# Designing a helical minibinder against GrpE

The target is protein GrpE from Eubacteriales, possibly a single domain of it: MAKKIKYEKINPKPPLREDAAVEEAQEALENPEETAASETTSEPSPLEEALKQAAEYKDMALRQRAEFENYRKNNQNLSKEVRERTIVDVLESILPVLDSFDRAEQAITDENTLTGLSIIKEQFKLVLAKYNVTEIDAAGKDFDPNFHNCIMQVEKEDMTGKVVYEIQKGYMLGDKVLRHSVVAVGK

The starting design is a 67-residue minibinder: DDDDDERRLFEDFIQIFIKLLKLSKMLNKEEKGNGKRNGVDEEEEMRIIKNDLLRALLRIFRKLFSH

Predicted structure:
């Protein structure tokens, strides 16, 4: 009876396949072509180059239609089951982006960066409002399990039973909760 | 009509992504000019935002072509 020692790789390691795809997209955006000169007279603007690259990504995404038609045919049963939730699923997939903005605003101290981020976040919120998505106003309010999910309690004078701070913002879709606020409640 | 809503949503978020890329390039240009890197967390947070938005855009794009 002969058994060889088997050892498994402990870590198949770096989990970057989606990050690799994003990195390729960013590389393409950062290798600008000199094509935005039609408006300027002397100097191409880095801003105009970024706009062109993003438009090219939009065009590339739309050109994949034929490939997605084949994908759709292979997944038509799943497609029919998800069809009526499509906009809700899209809105729910956007919420992590908003969380990343919120986290960045807490971590970053540079005033220029914070100002730029705030402007972009407000435009993000304006787009969401067009689709009836609004923030739940939780800070300082009485805790309400219909809108809030309490994951911790903190000692805070005069805040017993109230939301002390939001850990993660909640969102409404119209008059319904798209995602509950995650909060710390006073005890 | 459902395709119109999803297409408009995609186009709106593409415009936001473009603005985010412009901010990111502007910040990298200033960083290189100063040679300073007090923004390691800053660069990481910007990368996370860009990655999350790009991932969302790819999911929206996939749904646009699932009809």
């Amino acid at each position: 009876m002969a058994k060889k020692i088997k050892y498994e790789k402990i870590n198949p390691k770096p989990p970057l396949r989606e990050d690799a795809a994003v990195e390729e997209a960013q590389e393409a955006l950062e290798n600008p072509e000199e094509t935005a000169a039609s408006e300027t007279t002397s100097e191409p603007s880095p801003l105009e180059e970024a706009l062109k690259q993003a438009a090219e990504y939009k065009d590339m995404a739309l050109r994949q239609r034929a490939e997605f038609e084949n994908y759709r045919k292979n997944n038509q049963n799943l497609s029919k089951e998800v069809r009526e939730r499509t906009i809700v699923d899209v809105l729910e997939s956007i919420l992590p982006v908003l969380d990343s903005f919120d986290r960045a605003e807490q971590a970053i101290t540079d005033e220029n960066t914070l100002t730029g981020l705030s402007i972009i976040k407000e435009q993000f919120k304006l787009v969401l409002a067009k689709y009836n998505v609004t923030e739940i106003d939780a800070a300082g309010k009485d805790f309400d399990p219909n809108f809030h999910n309490c994951i911790m309690q903190v000692e805070k004078e005069d805040m017993t039973g109230k939301v002390v701070y939001e850990i993660q913002k909640g969102y409404m879709l119209g008059d319904k909760v798209l995602r509950h606020s995650v909060v710390a409640v006073g005890k | 009509d459902d395709d119109d809503d999803e297409r408009r949503l995609f186009e709106d978020f593409i415009q936001i992504f473009i603005k985010l890329l412009k901010l990111s390039k502007m910040l990298n240009k200033e960083e290189k000019g100063n040679g300073k890197r007090n923004g390691v967390d800053e660069e990481e947070e910007m990368r996370i935002i860009k990655n999350d938005l790009l991932r969302a855009l790819l999911r929206i794009f996939r749904k646009l072509f699932s009809h």

The binder's two helices lie mainly against a helical stretch of the target from T86 to Y131, where nonpolar residues such as V90, I94, F101, I120 and F124 are flanked by charged ones. All structures and binding outcomes here are computed predictions, not experimental measurements. Each mutant is made from the running best and compared with it. Substitutions are always in the binder, and the residues they contact are the target's.

## Helix 1 and its neighbors

What happens when F13N, I18K, F65K and H67A are made together? The modelled interaction gets far weaker, and the mutant has no reliable placement on the target. Binder F13 had rested against target I94, F124 and V127, I18 against L51 and A54, and F65 against A61 and F68, while H67 had no lasting partner. Trading so much nonpolar surface for polar groups is a plausible cause.

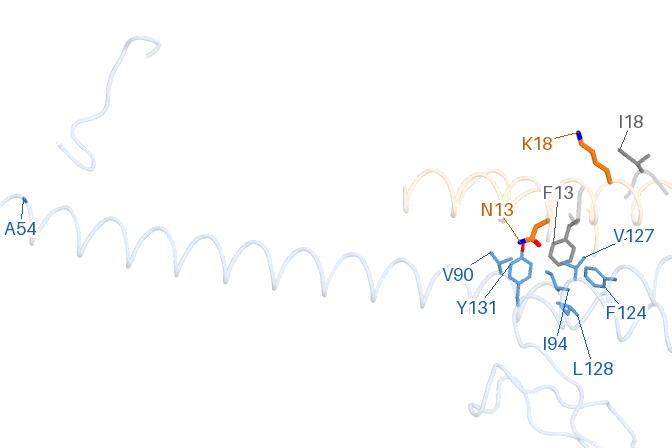
F13N and I18K near target A54, I94, F124 and V127, with old side chains gray, new ones orange and target residues blue. Each close-up shows one of several predicted models, with close polar atoms joined by dashes; the text follows the consensus of the predictions, so the two can differ.

How does the design fare with L20Q, D52L, K63F and S66G? It is heavily disfavored by the calculation, which finds no convincing arrangement. L20 had covered target I120, D52 had touched V97 and hydrogen-bonded to S100, and K63 had lain against T86; S66 was free. Glutamine brings polarity to a greasy contact, and leucine cannot make aspartate's hydrogen bond. Either could contribute.

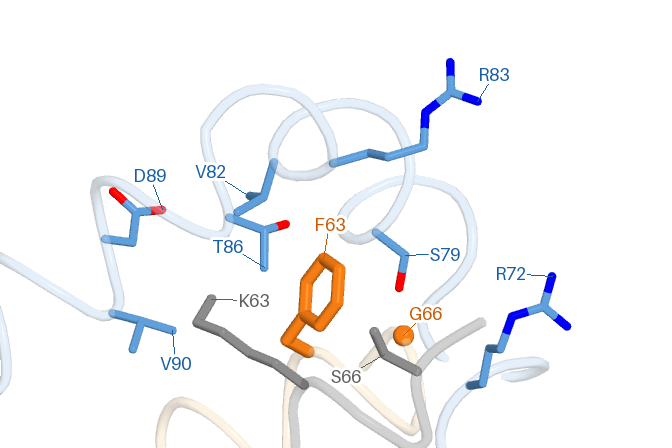
K63F and S66G, overlaid on the earlier pose, near target T86, D89 and V90.

And with F10Q, D12N, L21Q and K63R? This mutant is far inferior by the score, and its position is uncertain. D12 had touched target V127 and formed a salt bridge with K130, which neutral asparagine cannot do. F10 had only grazed K58 and A61, L21 had met L29, and K63 had met T86. The lost charge pair and lost nonpolar bulk are both suspects.

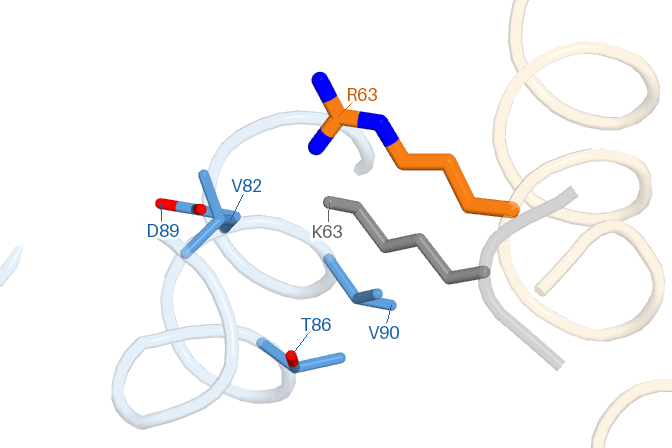
K63R, overlaid on the earlier pose, near target V82, T86, D89 and V90.

What do F10Q and F13N do by themselves? The modelled interaction again becomes much weaker, with no dependable pose. F13's ring had the substantial contact, with target I94, F124 and V127, so it is the likelier loss. But F10Q was also in the previous mutant, and F10 may support the binder's own fold. The starting design remains the running best.

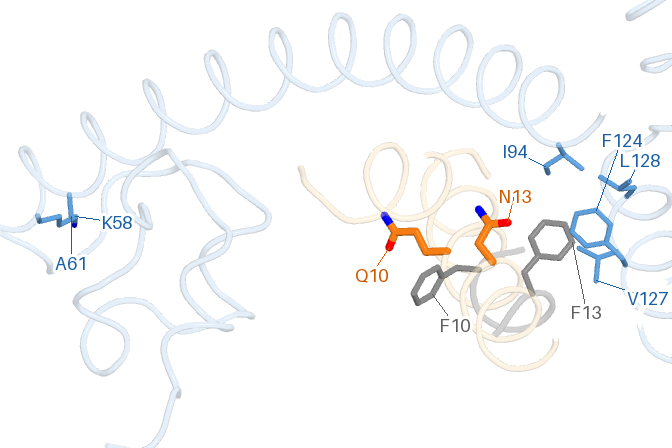
F13N and F10Q near target K58, A61, I94, F124 and V127.

## Acidic positions and the end of helix 2

Where do D5L, D12E, E42A and M46L lead? The mutant is favored by the calculation and becomes the running best. Where D5 had brushed target Y131, L5 packs against it and adds a backbone hydrogen bond. E12 preserves the V127 contact and K130 salt bridge. A42 still meets I108 but removes a negative charge from beside D110, while L46 touches L117 more lightly than methionine did. Better packing on Y131 and less repulsion probably help, although the effects cannot be separated.

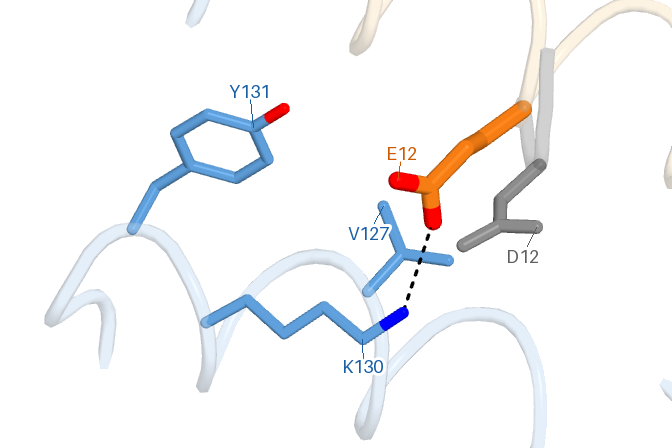
D12E beside target V127, K130 and Y131.

What follows from L58P and F65P? The modelled interaction gets weaker, so neither is kept. L58 had rested on target Y57 and F65 on Q64; P58 just skims Q64, and P65 has no regular partner. The binder shifts, with F13 losing L128 and I49 losing L117. Proline lacks the backbone hydrogen a helix needs, so distortion of helix 2 is a reasonable explanation.

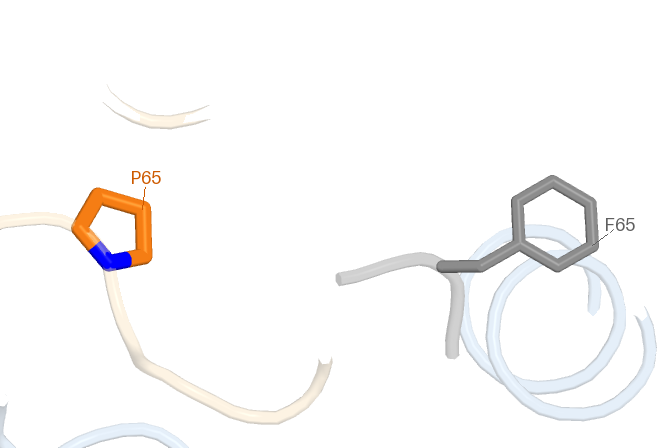
F65P, with the old binder overlaid on the new pose and no target residue near enough to draw.

## The N-terminal stretch and the rim

How does the binder respond to D3K, E6L, R7I and L58M? It is about level by the score, and the running best stands. K3 gives up a salt bridge to target R72 and L6 gives up one to R83, though the leucine packs on I87 and V90. Positions 3 and 7 also escape like charges at E69 and R65, and M58 leaves Y57. These effects may cancel, or these contacts may count for little.

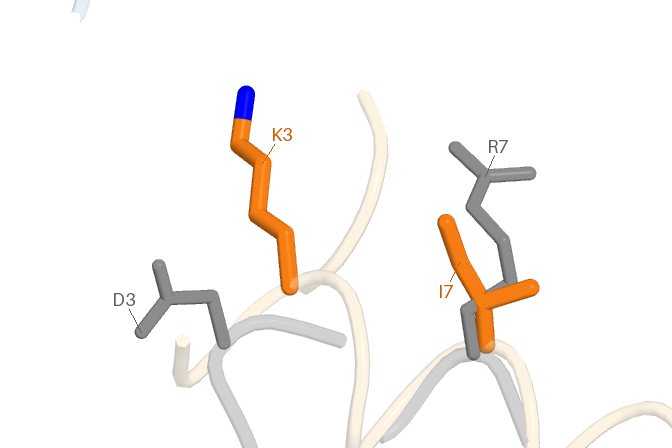
R7I and D3K, with the old binder overlaid on the new pose and no target residue close enough to show.

What about D3R, R7I, E45K and F61A? The calculation has no clear preference, and the mutant is set aside. R3 swaps the salt bridge with target R72 for one with E69 but approaches positive R65. I7 packs on R65 and F68 without arginine's repulsion, and A61 loses M60. K45 forfeits the R103 salt bridge and the A107 contact while staying on A104 and I108, suggesting that this charge pair is dispensable.

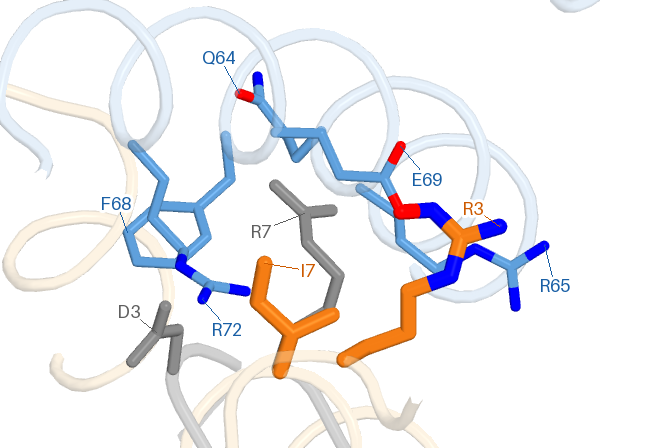
D3R and R7I near target R65, F68, E69 and R72, with the old binder overlaid on the new pose.

Do E6M, R7Q, E12D and L20Y make a difference? The modelled interaction is essentially unchanged, and none is carried forward. M6 trades the bridge to target R83 for added packing on V90, and Q7 leaves R65. D12 retains the K130 bridge and hydrogen-bonds to Y131. Y20 covers F101 and I120 as leucine did. Either acid thus appears acceptable at 12, and a ring seems to fit at 20.

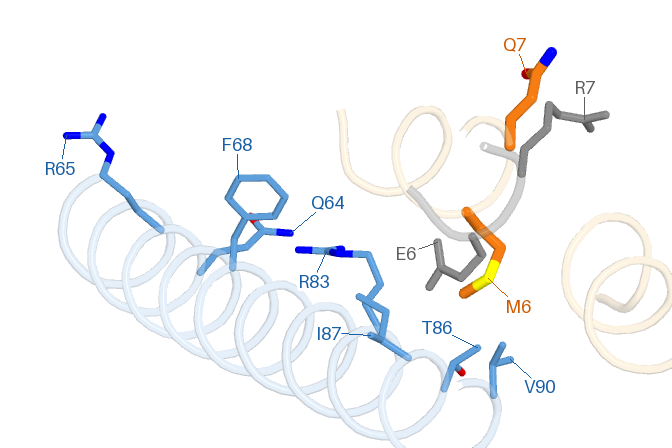
E6M and R7Q near target R65, R83, T86, I87 and V90.

What comes of R7K, E12L, K19Q and I48L? This mutant is inferior by the score and is dropped. L12 loses the salt bridge to target K130 and moves to I94 and Y131 as the binder shifts. Q19 keeps I120 and reaches F124 but loses lysine's hydrogen bond to Q123. K7 leaves R65, and position 48 remains marginal. The missing polar links may be responsible, which would fit the earlier mutant containing D12N.

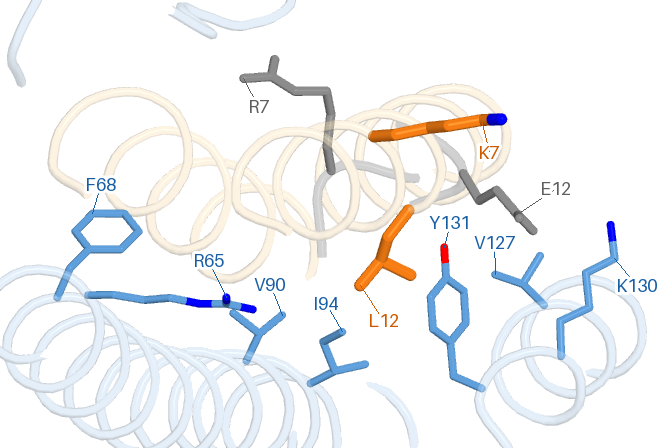
E12L and R7K near target R65, I94, K130 and Y131.

How do L21Q, E45K, K50I and F65A compare? The modelled interaction holds roughly steady despite a shift in pose, leaving the running best in place. Q21 lets go of target A50 and L51, I50 loses a faint touch on L47, and A65 exchanges Q64 for a graze of F68. These contacts ahead of the main site seem expendable. K45 keeps A104, A107 and I108 without the R103 bridge, again at no evident cost.

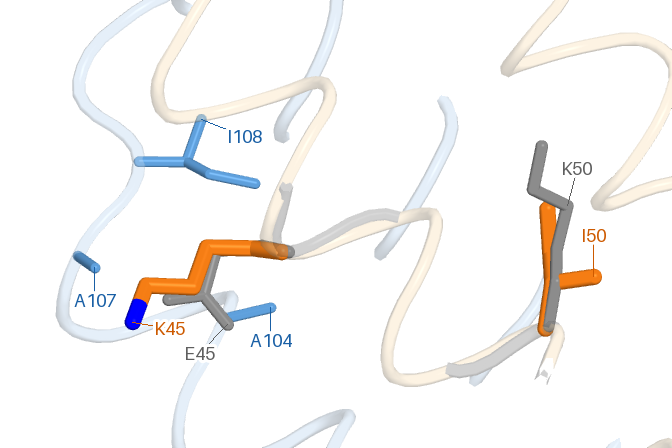
E45K and K50I with target A104, A107 and I108, the old binder overlaid on the new pose.

## The two ends of the site

What is the effect of R8Q, G39F, D41I and R59V? The modelled interaction gets stronger, and this mutant takes over as the running best. Q8 hydrogen-bonds to target Y131, which arginine had only brushed. Positions 39 and 41 had no stable partners, but F39 now lies against D110 and I41 against A107. V59 keeps the S93 contact with a smaller, uncharged side chain. The pose shifts too, and extra coverage at the start of helix 2 is one possible source of the gain.

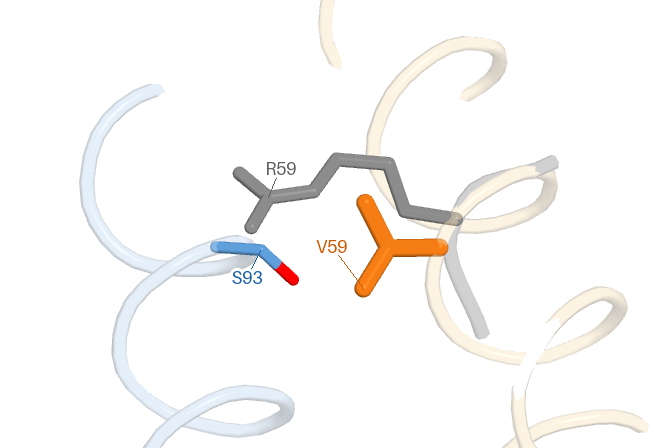
R59V beside target S93, with the old binder overlaid on the new pose.

What does the pair D2L and E6L do? The mutant is superior by the score, and both substitutions join the running best. D2 had touched target R83 and made a backbone hydrogen bond to it; in the shifted pose, L2 spreads across R83, T86 and I87. L6 surrenders the R83 salt bridge and only skims T86 and V90. Earlier mutants with L6 or M6 were level, which hints that L2's packing matters more, though it is never tested alone.

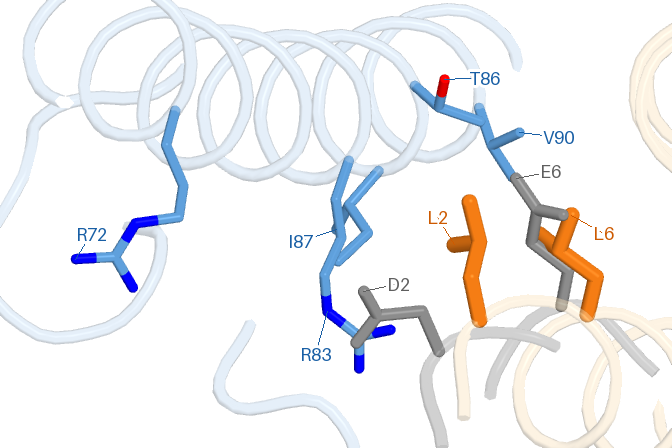
D2L and E6L near target R83, T86, I87 and V90.

## The central face and the nearby loop

What happens with F13W, E30F, D52Y and V59T? The calculation strongly disfavors them, and they are discarded. W13 keeps target I94 and F124 and reaches V90, but loses V127 and L128. Y52 lies on P96 and V97 without the S100 hydrogen bond, and T59 loses V90. F30 removes a like charge near D110 but finds no partner. The larger rings at 13 and 52 may fit poorly where the original side chains sat well.

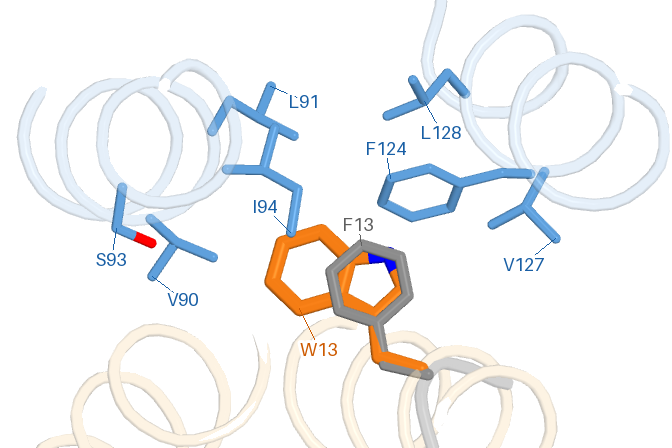
F13W among target V90, I94, F124, V127 and L128.

How about L5M, L9D, I16Y and L53D? The modelled interaction gets far weaker, with no trustworthy pose, so the running best stays. L5 and L9 had packed on target Y131, I16 on Q123 and F124, and L53 on V97. Burying a charge is costly, making the aspartates at 9 and 53 the leading suspects, although tyrosine could also crowd position 16.

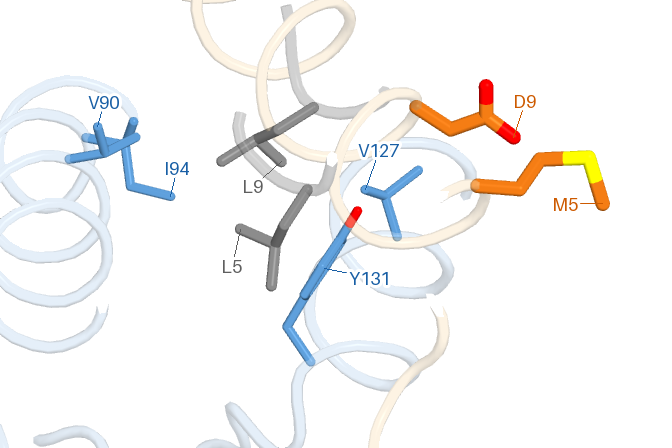
L9D and L5M near target V90, I94, V127 and Y131.

Where do K19E, L20F, L46K and D52G leave the design? It is much inferior by the score, and the mutant is not kept. In a shifted pose, E19 loses the hydrogen bond to target Q123 and most of its hold on I120. G52 loses the S100 hydrogen bond and hardly reaches V97, and glycine may also loosen the helix. K46 leaves L117. F20 actually adds L117 to its contacts with F101 and I120, so the cost probably lies elsewhere.

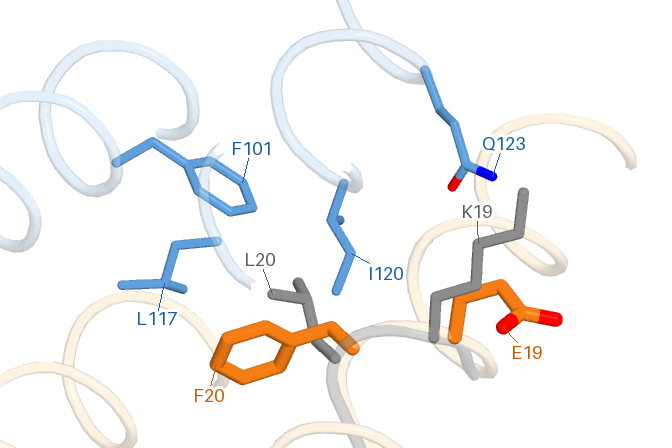
L20F and K19E near target F101, L117, I120 and Q123, with the old binder overlaid on the new pose.

What do N38K and S66N change? The modelled interaction stays about the same, and neither is adopted. N38 had grazed target T109, whereas K38 forms a salt bridge with D110, and F39 regains contact with that residue. Position 66 remains free. The new contacts do not explain the level result, though exposed salt bridges often add little.

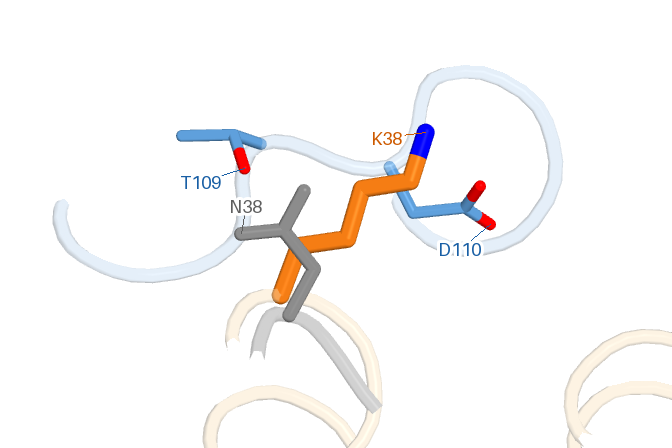
N38K beside target T109 and D110.

## The whole interface

The best design overall carries D2L, D5L, E6L, R8Q, D12E, G39F, D41I, E42A, M46L and R59V. It is far superior to the start by the score, and its interface is predicted with confidence.

Its sequence is: DLDDLLRQLFEEFIQIFIKLLKLSKMLNKEEKGNGKRNFVIAEEELRIIKNDLLRALLVIFRKLFSH

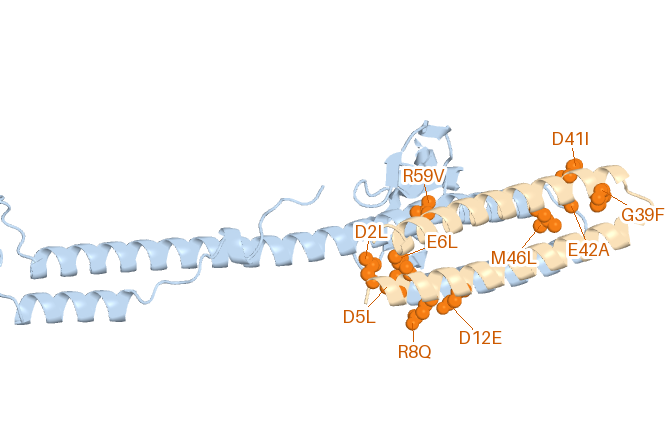
The final complex, with the target pale blue, the binder pale orange and side chains that differ from the start as orange spheres.

Substitutions always came in groups, so advice on single positions is inferred. The predictions favor a continuous nonpolar face. On binder helix 1, that means phenylalanine at 13 against target I94, F124, V127 and L128, leucines at 5 and 9 on Y131, and isoleucine at 16 on F124. Leucine or an aromatic ring at 20, together with L23, covers I120. On helix 2, I49 meets F101, L53 meets V97, and V59 and I60 meet V90. The favored mutants extend this face with L2 toward target I87, and with I41 and A42 toward A107 and I108.

The calculations also favor keeping selected polar partners: an acid at binder 12 for target K130, lysine at 19 for Q123, and aspartate at 52 for S100. Salt bridges to R72, R83, R103 and D110 appear optional. The changes to avoid, on these predictions, are polar or charged side chains in the nonpolar face, tryptophan at 13, proline within helix 2, and loss of those selected polar links.